The target is an MGMT family protein from Geoglobus ahangari.

Target sequence: MLERIIVKWDPSFVLEVEKGTVKRAYFGNEGDEIITTDFSKKLKKELRKYFKGTTTDFEWVNVEYPKSSERILKEVRKIPFGKTVTYGDLAKRLRTSPRAVGVALRMNRIPVIIPCHRVVAKRGLGGYSYGIEIKRKLLSLENP

Starting nanobody, numbered sequentially along its chain: EVQLVESGGGLVQAGGSLRLSCVASGITISSNAMAWYRQPPGNERDWVATIYKSKKIYADSVKGRFTVSRDNAKNTLYLQMNSLEPEDTATYYCWDITNSIWGQGTLVTVSS

A model of the two together, with the target as the first chain:
């Protein structure tokens, strides 16, 4: 059964969950909330803490990765709350190019849980598939 | 071949205890994020507990009654289940979050 978690923020954060796995997340308007599992109940509680600025990690959260990006996105999940790395730094760690890192980040369908907002350019924020203003807000939330 | 094999399930009376084991082969699980899930009859699979690094977290429905742990020497994940209730009746699955691998499950039946 598909579940939908809605976390109040500006804009709201929505997650789609199936069989204890986050399949997709996004910011904006959405349908009705449907929460029926202990997984989704716990995830909502932790996300409410996160959006209040409380240090929270989501490494426990099972997610569906795009196969071509899985290796890079798993490394992104290791970036701690309140920290950032550059595309180049991440590329060095993974023995790949900053361009390949950028492609993988654009394929991330599960923002926040997979914290692609924590990967920044050498000068400035870089891009963000969910909008640069949301990236700025998330980074400010984590490091006020 | 990479496998996770659960064991220790069975029939137990309400209030009883069981310890489930999940033995890993073909991979080392000592530093992996590992989880237990359960699927009650006629219901969807749901999260029970996760262990990663030094952290353990639990579904509210089992907190205080269940304990997740692992034995690195035996490459084994455990779920100690105390004060069992009929609502705990389910097939219990081991899940390696890091490698995205499910076990085959072990049935736990709690009779009233």
């Amino acid at each position: 059964m598909l579940e939908r978690i809605i976390v109040k923020w500006d804009p709201s954060f929505v997650l789609e969950v199936e069989k204890g796995t986050v399949k997709r997340a996004y910011f904006g308007n959405e349908g009705d909330e449907i929460i029926t599992t202990d997984f989704s109940k716990k995830l909502k509680k932790e996300l409410r803490k996160y959006f209040k600025g409380t240090t929270t990690d989501f490494e426990w959260v099972n997610v569906e990765y795009p196969k071509s990006s899985e290796r890079i996105l798993k490394e992104v999940r290791k970036i701690p709350f309140g920290k950032t790395v550059t595309y180049g730094d991440l590329a060095k760690r993974l023995r790949t190019s900053p361009r390949a890192v950028g492609v993988a980040l654009r394929m991330n369908r599960i923002p926040v849980i997979i914290p692609c907002h924590r990967v920044v350019a050498k000068r400035g924020l870089g891009g963000y598939s969910y909008g640069i203003e949301i990236k700025r807000k998330l980074l400010s939330l984590e490091n006020p | 071949e990479v496998q996770l094999v659960e064991s220790g399930g069975g029939l137990v009376q309400a209030g009883g205890s069981l310890r489930l084991s999940c033995v890993a082969s073909g991979i080392t699980i000592s530093s992996n994020a590992m989880a237990w899930y359960r699927q009650p009859p006629g219901n969807e699979r749901d999260w029970v507990a996760t262990i990663y690094k030094s952290k353990k977290i639990y579904a509210d429905s089992v907190k205080g009654r269940f304990t997740v742990s692992r034995d690195n020497a035996k490459n084994t994940l455990y779920l100690q289940m105390n004060s069992l209730e009929p609502e705990d009746t389910a097939t219990y699955y081991c899940w390696d979050i890091t490698n995205s691998i499910w076990g085959q499950g072990t049935l736990v039946t709690v009779s009233s």

All structures and binding outcomes described here are computed predictions, not measurements.

## Step 1: Position 52

Problem: The edit is Y to K at position 52, in the binder's CDR2 loop. Y52 hydrogen-bonds to target D57 and rests against D57, E59 and W60. How does a lysine compare?

Solution: Predicted affinity rises, and the edit is carried forward. K52 lies against target E59 and forms a salt bridge with it. Meanwhile, binder K53 gives up its own bridge to E59, and binder W95 loses a hydrogen bond to target N62. A flexible, positive side chain probably suits this acidic patch well enough to outweigh those losses.

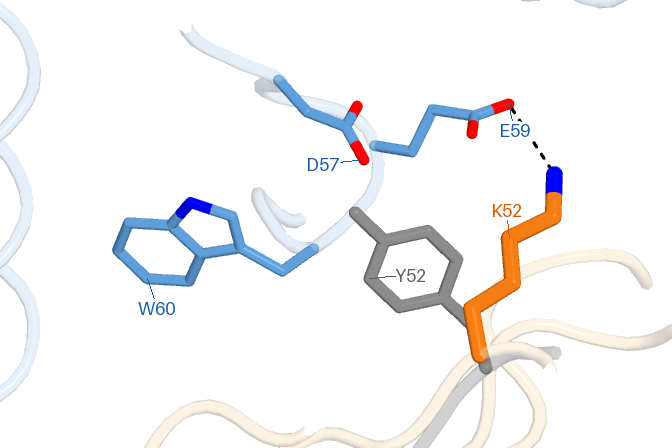
Y to K at position 52 near target D57, E59 and W60, with the old side chain gray, the new one orange and target residues blue. Each close-up shows one of several predicted models, with close polar atoms joined by dashes; the text goes by what most predictions agree on, which may be fewer bonds.

## Step 2: Position 59

Problem: Binder A59, in CDR2, sits against D38 in a target helix. What follows from A to G at position 59, which removes its methyl group?

Solution: Predicted affinity rises, making this the best design so far. G59 only grazes D38, but the backbone of binder S61 gains a hydrogen bond to that residue, and binder W95 recovers its bond to target N62. Binder I57 loses contact with target K42, and binder E44 approaches the like-charged target E18. Glycine's small size or flexibility may let the neighboring backbone settle against the helix.

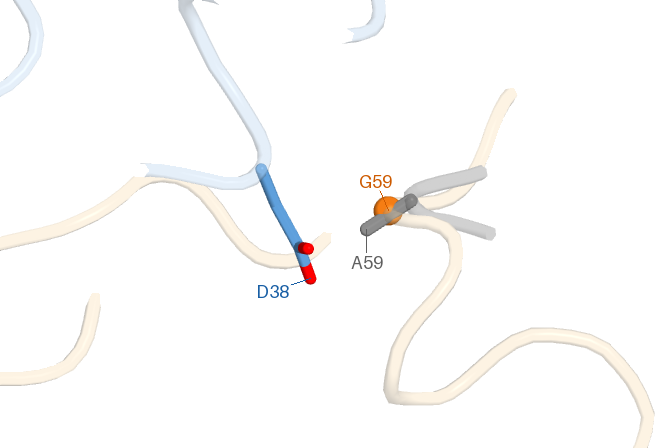
A to G at position 59, beside target D38.

## Step 3: Position 59

Problem: Binder G59 makes only slight contact with target D38. What does G to S at position 59 do by adding a small polar side chain?

Solution: Predicted affinity falls sharply, so G59 stays. S59 presses against D38, while the backbone bond from binder S61 to D38 disappears and binder Y37 no longer nestles against target G20. Even a small side chain seems to shift the binder out of its close fit.

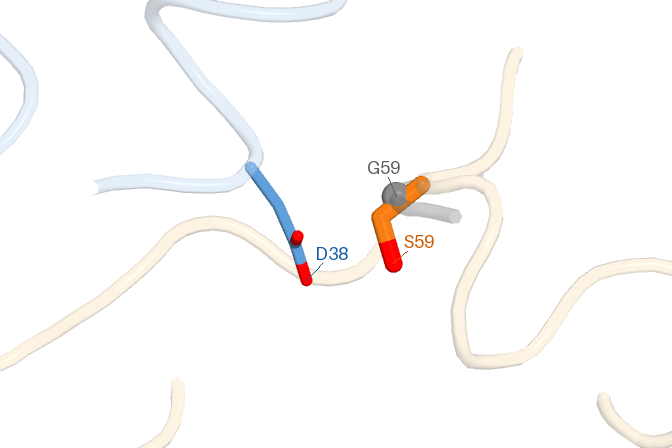
G to S at position 59, beside target D38.

## Step 4: Position 50

Problem: Binder T50, in CDR2, leans on W60 in a target loop. The edit T to V at position 50 swaps a hydroxyl for a methyl. Which suits this site?

Solution: Threonine does, as valine brings a large fall in predicted affinity. The variant cannot be placed reliably on the target, so its contacts are unknown. Since the two residues are similar in shape, the hydroxyl may matter, perhaps by supporting the binder's local structure.

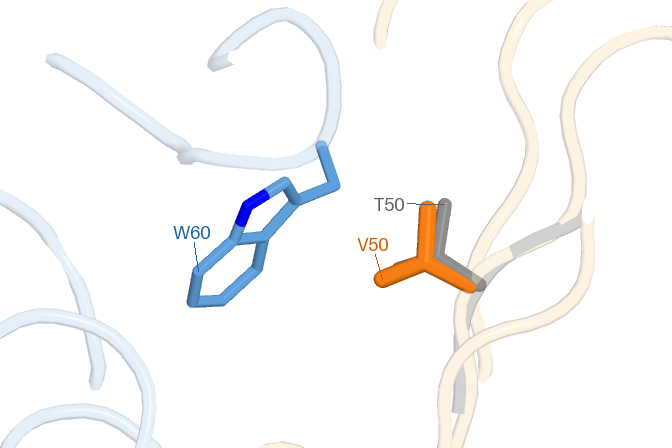
T to V at position 50 near target W60, with the variant laid onto the earlier design's pose.

## Step 5: Position 100

Problem: In CDR3, binder S100 hydrogen-bonds to E70 and K74 on a target helix. How does S to Y at position 100, which puts the hydroxyl on a ring, fare?

Solution: Predicted affinity falls steeply, and S100 is retained. No dependable binding arrangement emerges. Tyrosine holds its hydroxyl much farther from the backbone, so it probably cannot fit where serine makes its bonds.

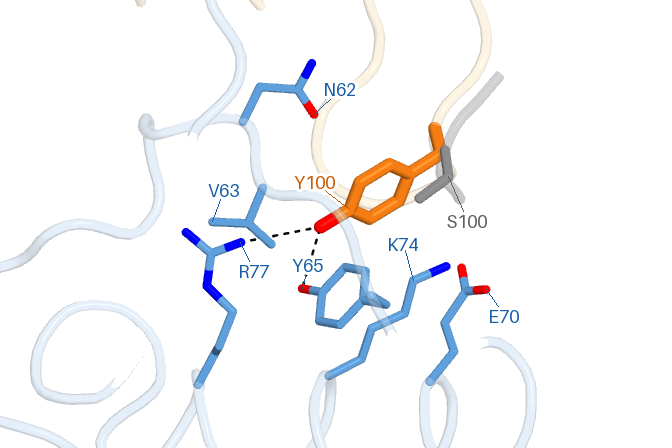
S to Y at position 100, with surrounding target residues including Y65, E70 and K74.

## Step 6: Position 100

Problem: The edit S to V at position 100 puts a compact, nonpolar residue where serine bonds to target E70 and K74. What is the effect?

Solution: The result is a large fall in predicted affinity, and the edit is dropped. The binder's placement is uncertain, but valine's branched side chain cannot form hydrogen bonds and is plausibly a poor neighbor for two charged residues.

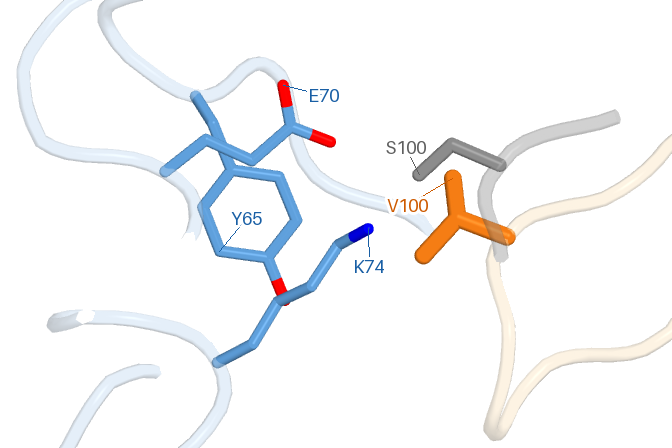
S to V at position 100, near target Y65, E70 and K74.

## Step 7: Position 59

Problem: Binder G59 just brushes target D38. What happens when G to I at position 59 supplies a sizeable hydrophobic surface?

Solution: Predicted affinity falls far below that of the best design so far. There is no trustworthy complex to inspect. Given that glycine outperforms both alanine and serine, a likely explanation is that isoleucine crowds the target helix.

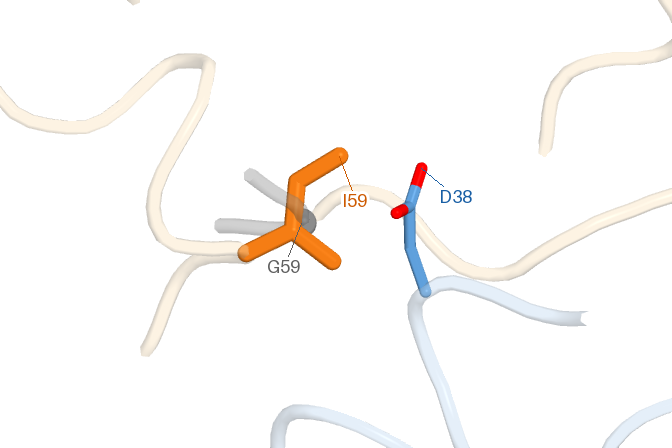
G to I at position 59, beside target D38.

## Step 8: Position 55

Problem: In the best design so far, K55 in CDR2 scarcely reaches target D57. Does K to R at position 55, which keeps the positive charge, make a difference?

Solution: Predicted affinity holds about level, and K55 is kept. R55 does form a salt bridge with D57. The attraction may be offset by the cost of immobilizing a long side chain and displacing water, so an added contact need not be a net gain.

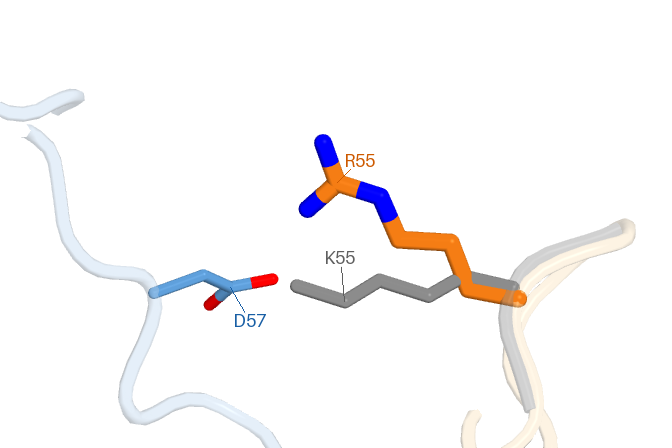
K to R at position 55, beside target D57.

## Step 9: Position 33

Problem: Binder A33, in CDR1, has no consistent contact with the target. What comes of A to N at position 33, which adds a polar amide?

Solution: Predicted affinity falls heavily, so alanine remains. The variant has no well-defined position on the target, and the contacts do not explain the loss. Asparagine might disturb the binder's own packing.

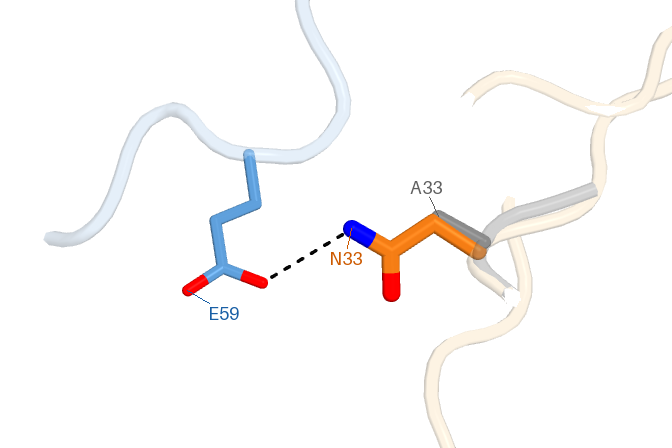
A to N at position 33, shown with target E59.

## Step 10: Position 57

Problem: Binder I57, in CDR2, lies against target W60. How does the design respond to the shorter side chain of I to A at position 57?

Solution: A steep fall in predicted affinity leaves I57 in place. The modelled complex is too uncertain to show new contacts. Alanine probably offers too little nonpolar surface to cover the broad tryptophan ring.

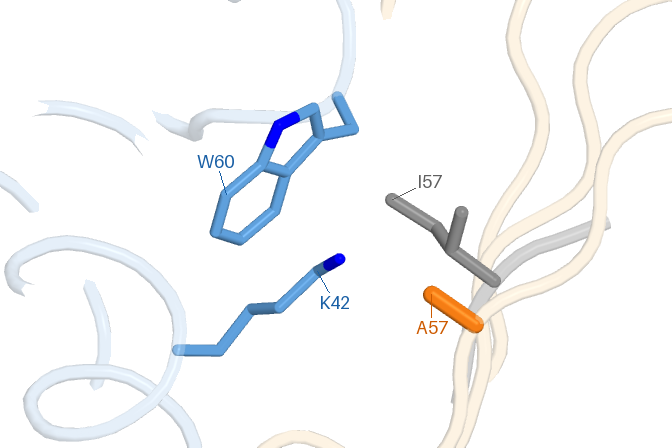
I to A at position 57, near target K42 and W60.

## Step 11: Position 59

Problem: The edit G to N at position 59 places a hydrogen-bonding amide where glycine lightly touches target D38. Which way does the prediction move?

Solution: Predicted affinity falls by a wide margin, with no reliable docking arrangement, and G59 stays. Polar and nonpolar side chains alike trail glycine, which suggests that space or backbone freedom matters more here than polarity.

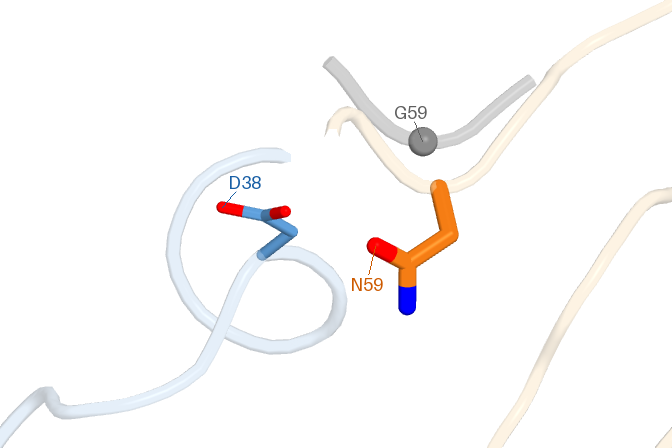
G to N at position 59, beside target D38.

## Step 12: Position 57

Problem: Threonine branches near the backbone as isoleucine does, but is smaller and polar. With binder I57 resting on target W60, what does I to T at position 57 do?

Solution: The edit is discarded after a large fall in predicted affinity. How this variant would sit on the target is unresolved. Branching alone appears insufficient, perhaps because W60 needs isoleucine's full hydrophobic reach.

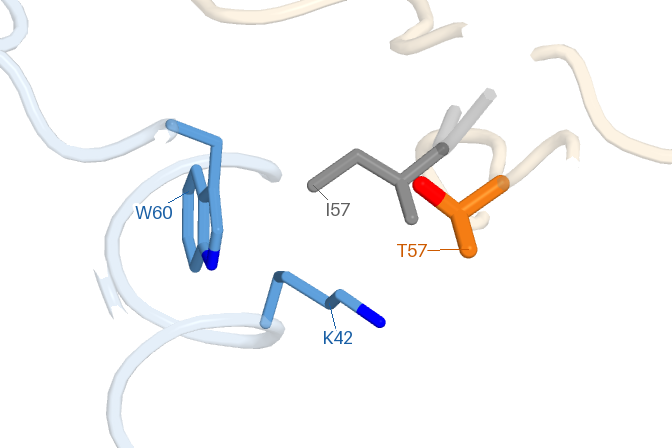
I to T at position 57, near target K42 and W60.

## Step 13: Position 100

Problem: Asparagine can both donate and accept hydrogen bonds. How does S to N at position 100 compare with the serine that bonds to target E70 and K74?

Solution: Predicted affinity falls sharply, and serine is kept. N100 only skims E70 and K74. Binder W95 also loses its bond to target N62, and binder Y37 its close packing with target G20. The larger amide seems not to match serine's geometry, and may unsettle the wider interface.

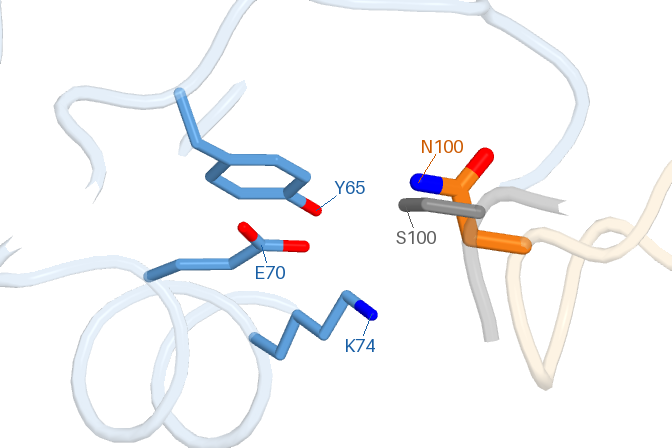
S to N at position 100, near target Y65, E70 and K74.

## Step 14: Position 50

Problem: Binder T50 contacts the aromatic target residue W60. What results from T to I at position 50, which offers more hydrocarbon surface?

Solution: Predicted affinity falls a long way, so T50 remains. No credible bound structure is available. Valine and isoleucine both lack threonine's hydroxyl, which points to a role for that group, although T50 shows no hydrogen bond to the target.

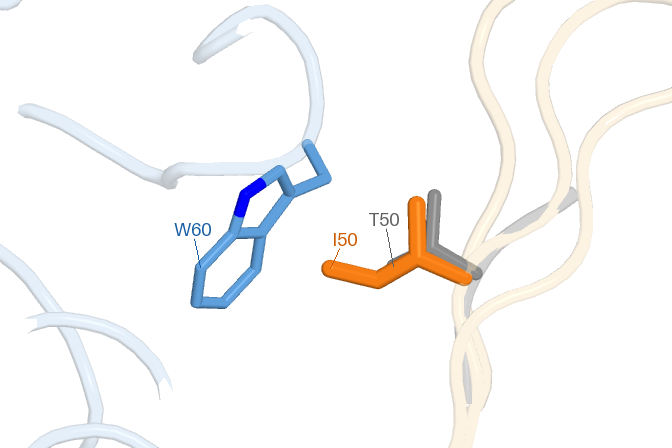
T to I at position 50 near target W60, with the variant superimposed on the earlier design's pose.

## Step 15: Position 100

Problem: The edit S to M at position 100 exchanges the hydroxyl that bonds to target E70 and K74 for a long, flexible side chain. How does the exchange turn out?

Solution: It causes a large fall in predicted affinity and is not kept. The binding geometry is left in doubt. Tyrosine, valine, asparagine and methionine are all bigger than serine, so the site probably favors a side chain that is both small and polar.

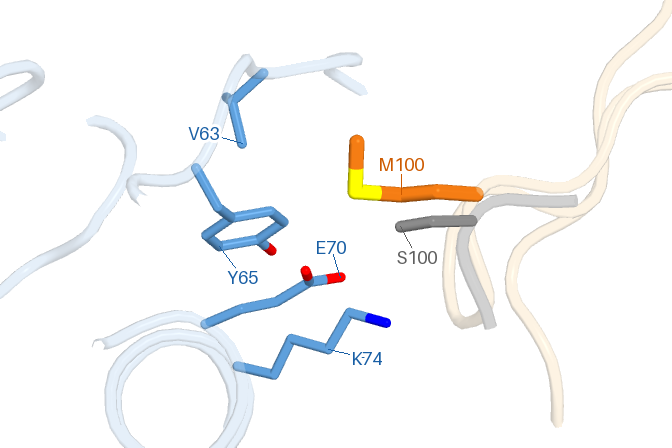
S to M at position 100, near target V63, Y65, E70 and K74.

## Step 16: Position 57

Problem: The edit I to V at position 57 trims a single carbon from the side chain touching target W60 and keeps it hydrophobic. How much does that matter?

Solution: Predicted affinity falls steeply, and I57 stays. V57 still meets W60 and also contacts target K42, so the contacts alone do not account for the result. Together with alanine and threonine, valine suggests that isoleucine's full volume is needed for a snug fit.

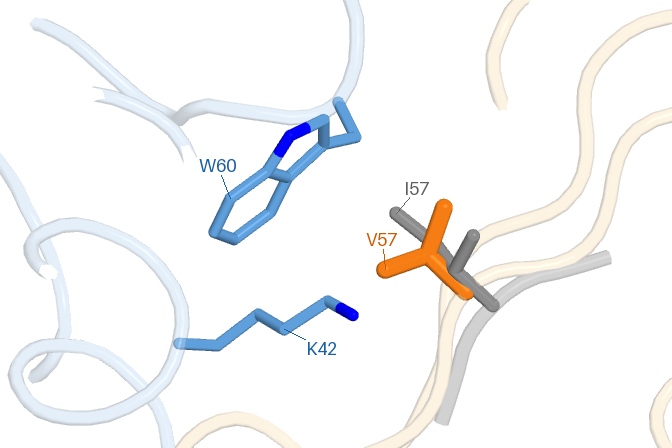
I to V at position 57, near target K42 and W60.

## Step 17: Position 95

Problem: Binder W95, in CDR3, lies against N62 in a target loop and hydrogen-bonds to it. What happens with W to S at position 95, which replaces the large ring with a small polar group?

Solution: Predicted affinity rises greatly, and the edit is kept. S95 itself has no lasting target contact. However, binder R45 gains hydrogen bonds to target T21 and the backbone of K19, and binder I57 regains contact with target K42.

In exchange, binder I97 leaves target W60, binder T98 loses its backbone bond to target K74, and binder S100 loses its bond to target E70. Removing the bulky ring may let the nanobody reseat itself with its framework better engaged.

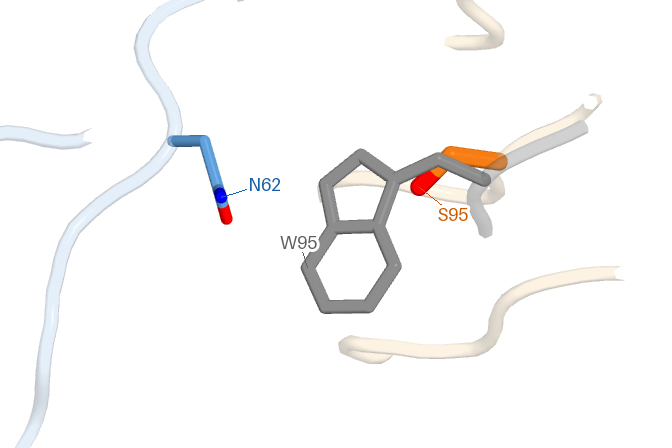
W to S at position 95, shown with target N62.

## What this target wants

The best design overall carries Y to K at position 52, A to G at position 59 and W to S at position 95. Its predicted affinity is far above that of the start, and its interface is modelled with confidence.

Final sequence: EVQLVESGGGLVQAGGSLRLSCVASGITISSNAMAWYRQPPGNERDWVATIKKSKKIYGDSVKGRFTVSRDNAKNTLYLQMNSLEPEDTATYYCSDITNSIWGQGTLVTVSS

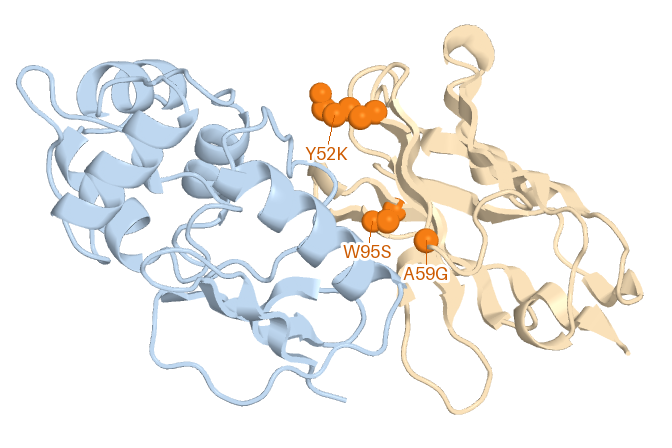
The whole final complex, with the target pale blue, the binder pale orange and the side chains that differ from the start as orange spheres.

Much of the predicted interface rests on the binder's framework. Y37, E44, R45 and D46 hydrogen-bond to the target's backbone, and binder W47 lies against target F39, K42 and W60. Binder D60 forms a salt bridge with target K45, and binder S61 bonds to target D38. No step edits these positions, so their importance is inferred from contacts alone.

In CDR2, the predictions favor threonine at position 50 and isoleucine at 57 against target W60, lysine at 52 opposite target E59, and glycine at 59 beside target D38. Lysine and arginine do about equally well at 55. In CDR3, they favor serine over tryptophan at 95, and a small, polar serine at 100, which still bonds to target K74 in the final design.

The predictions argue against adding a side chain at binder position 59, shortening 57, enlarging 100, putting valine or isoleucine at 50, or placing asparagine at 33. Overall, they favor closely matched side chains around target W60, a positive charge facing target E59, and small residues where bulk may keep the framework from settling onto the target.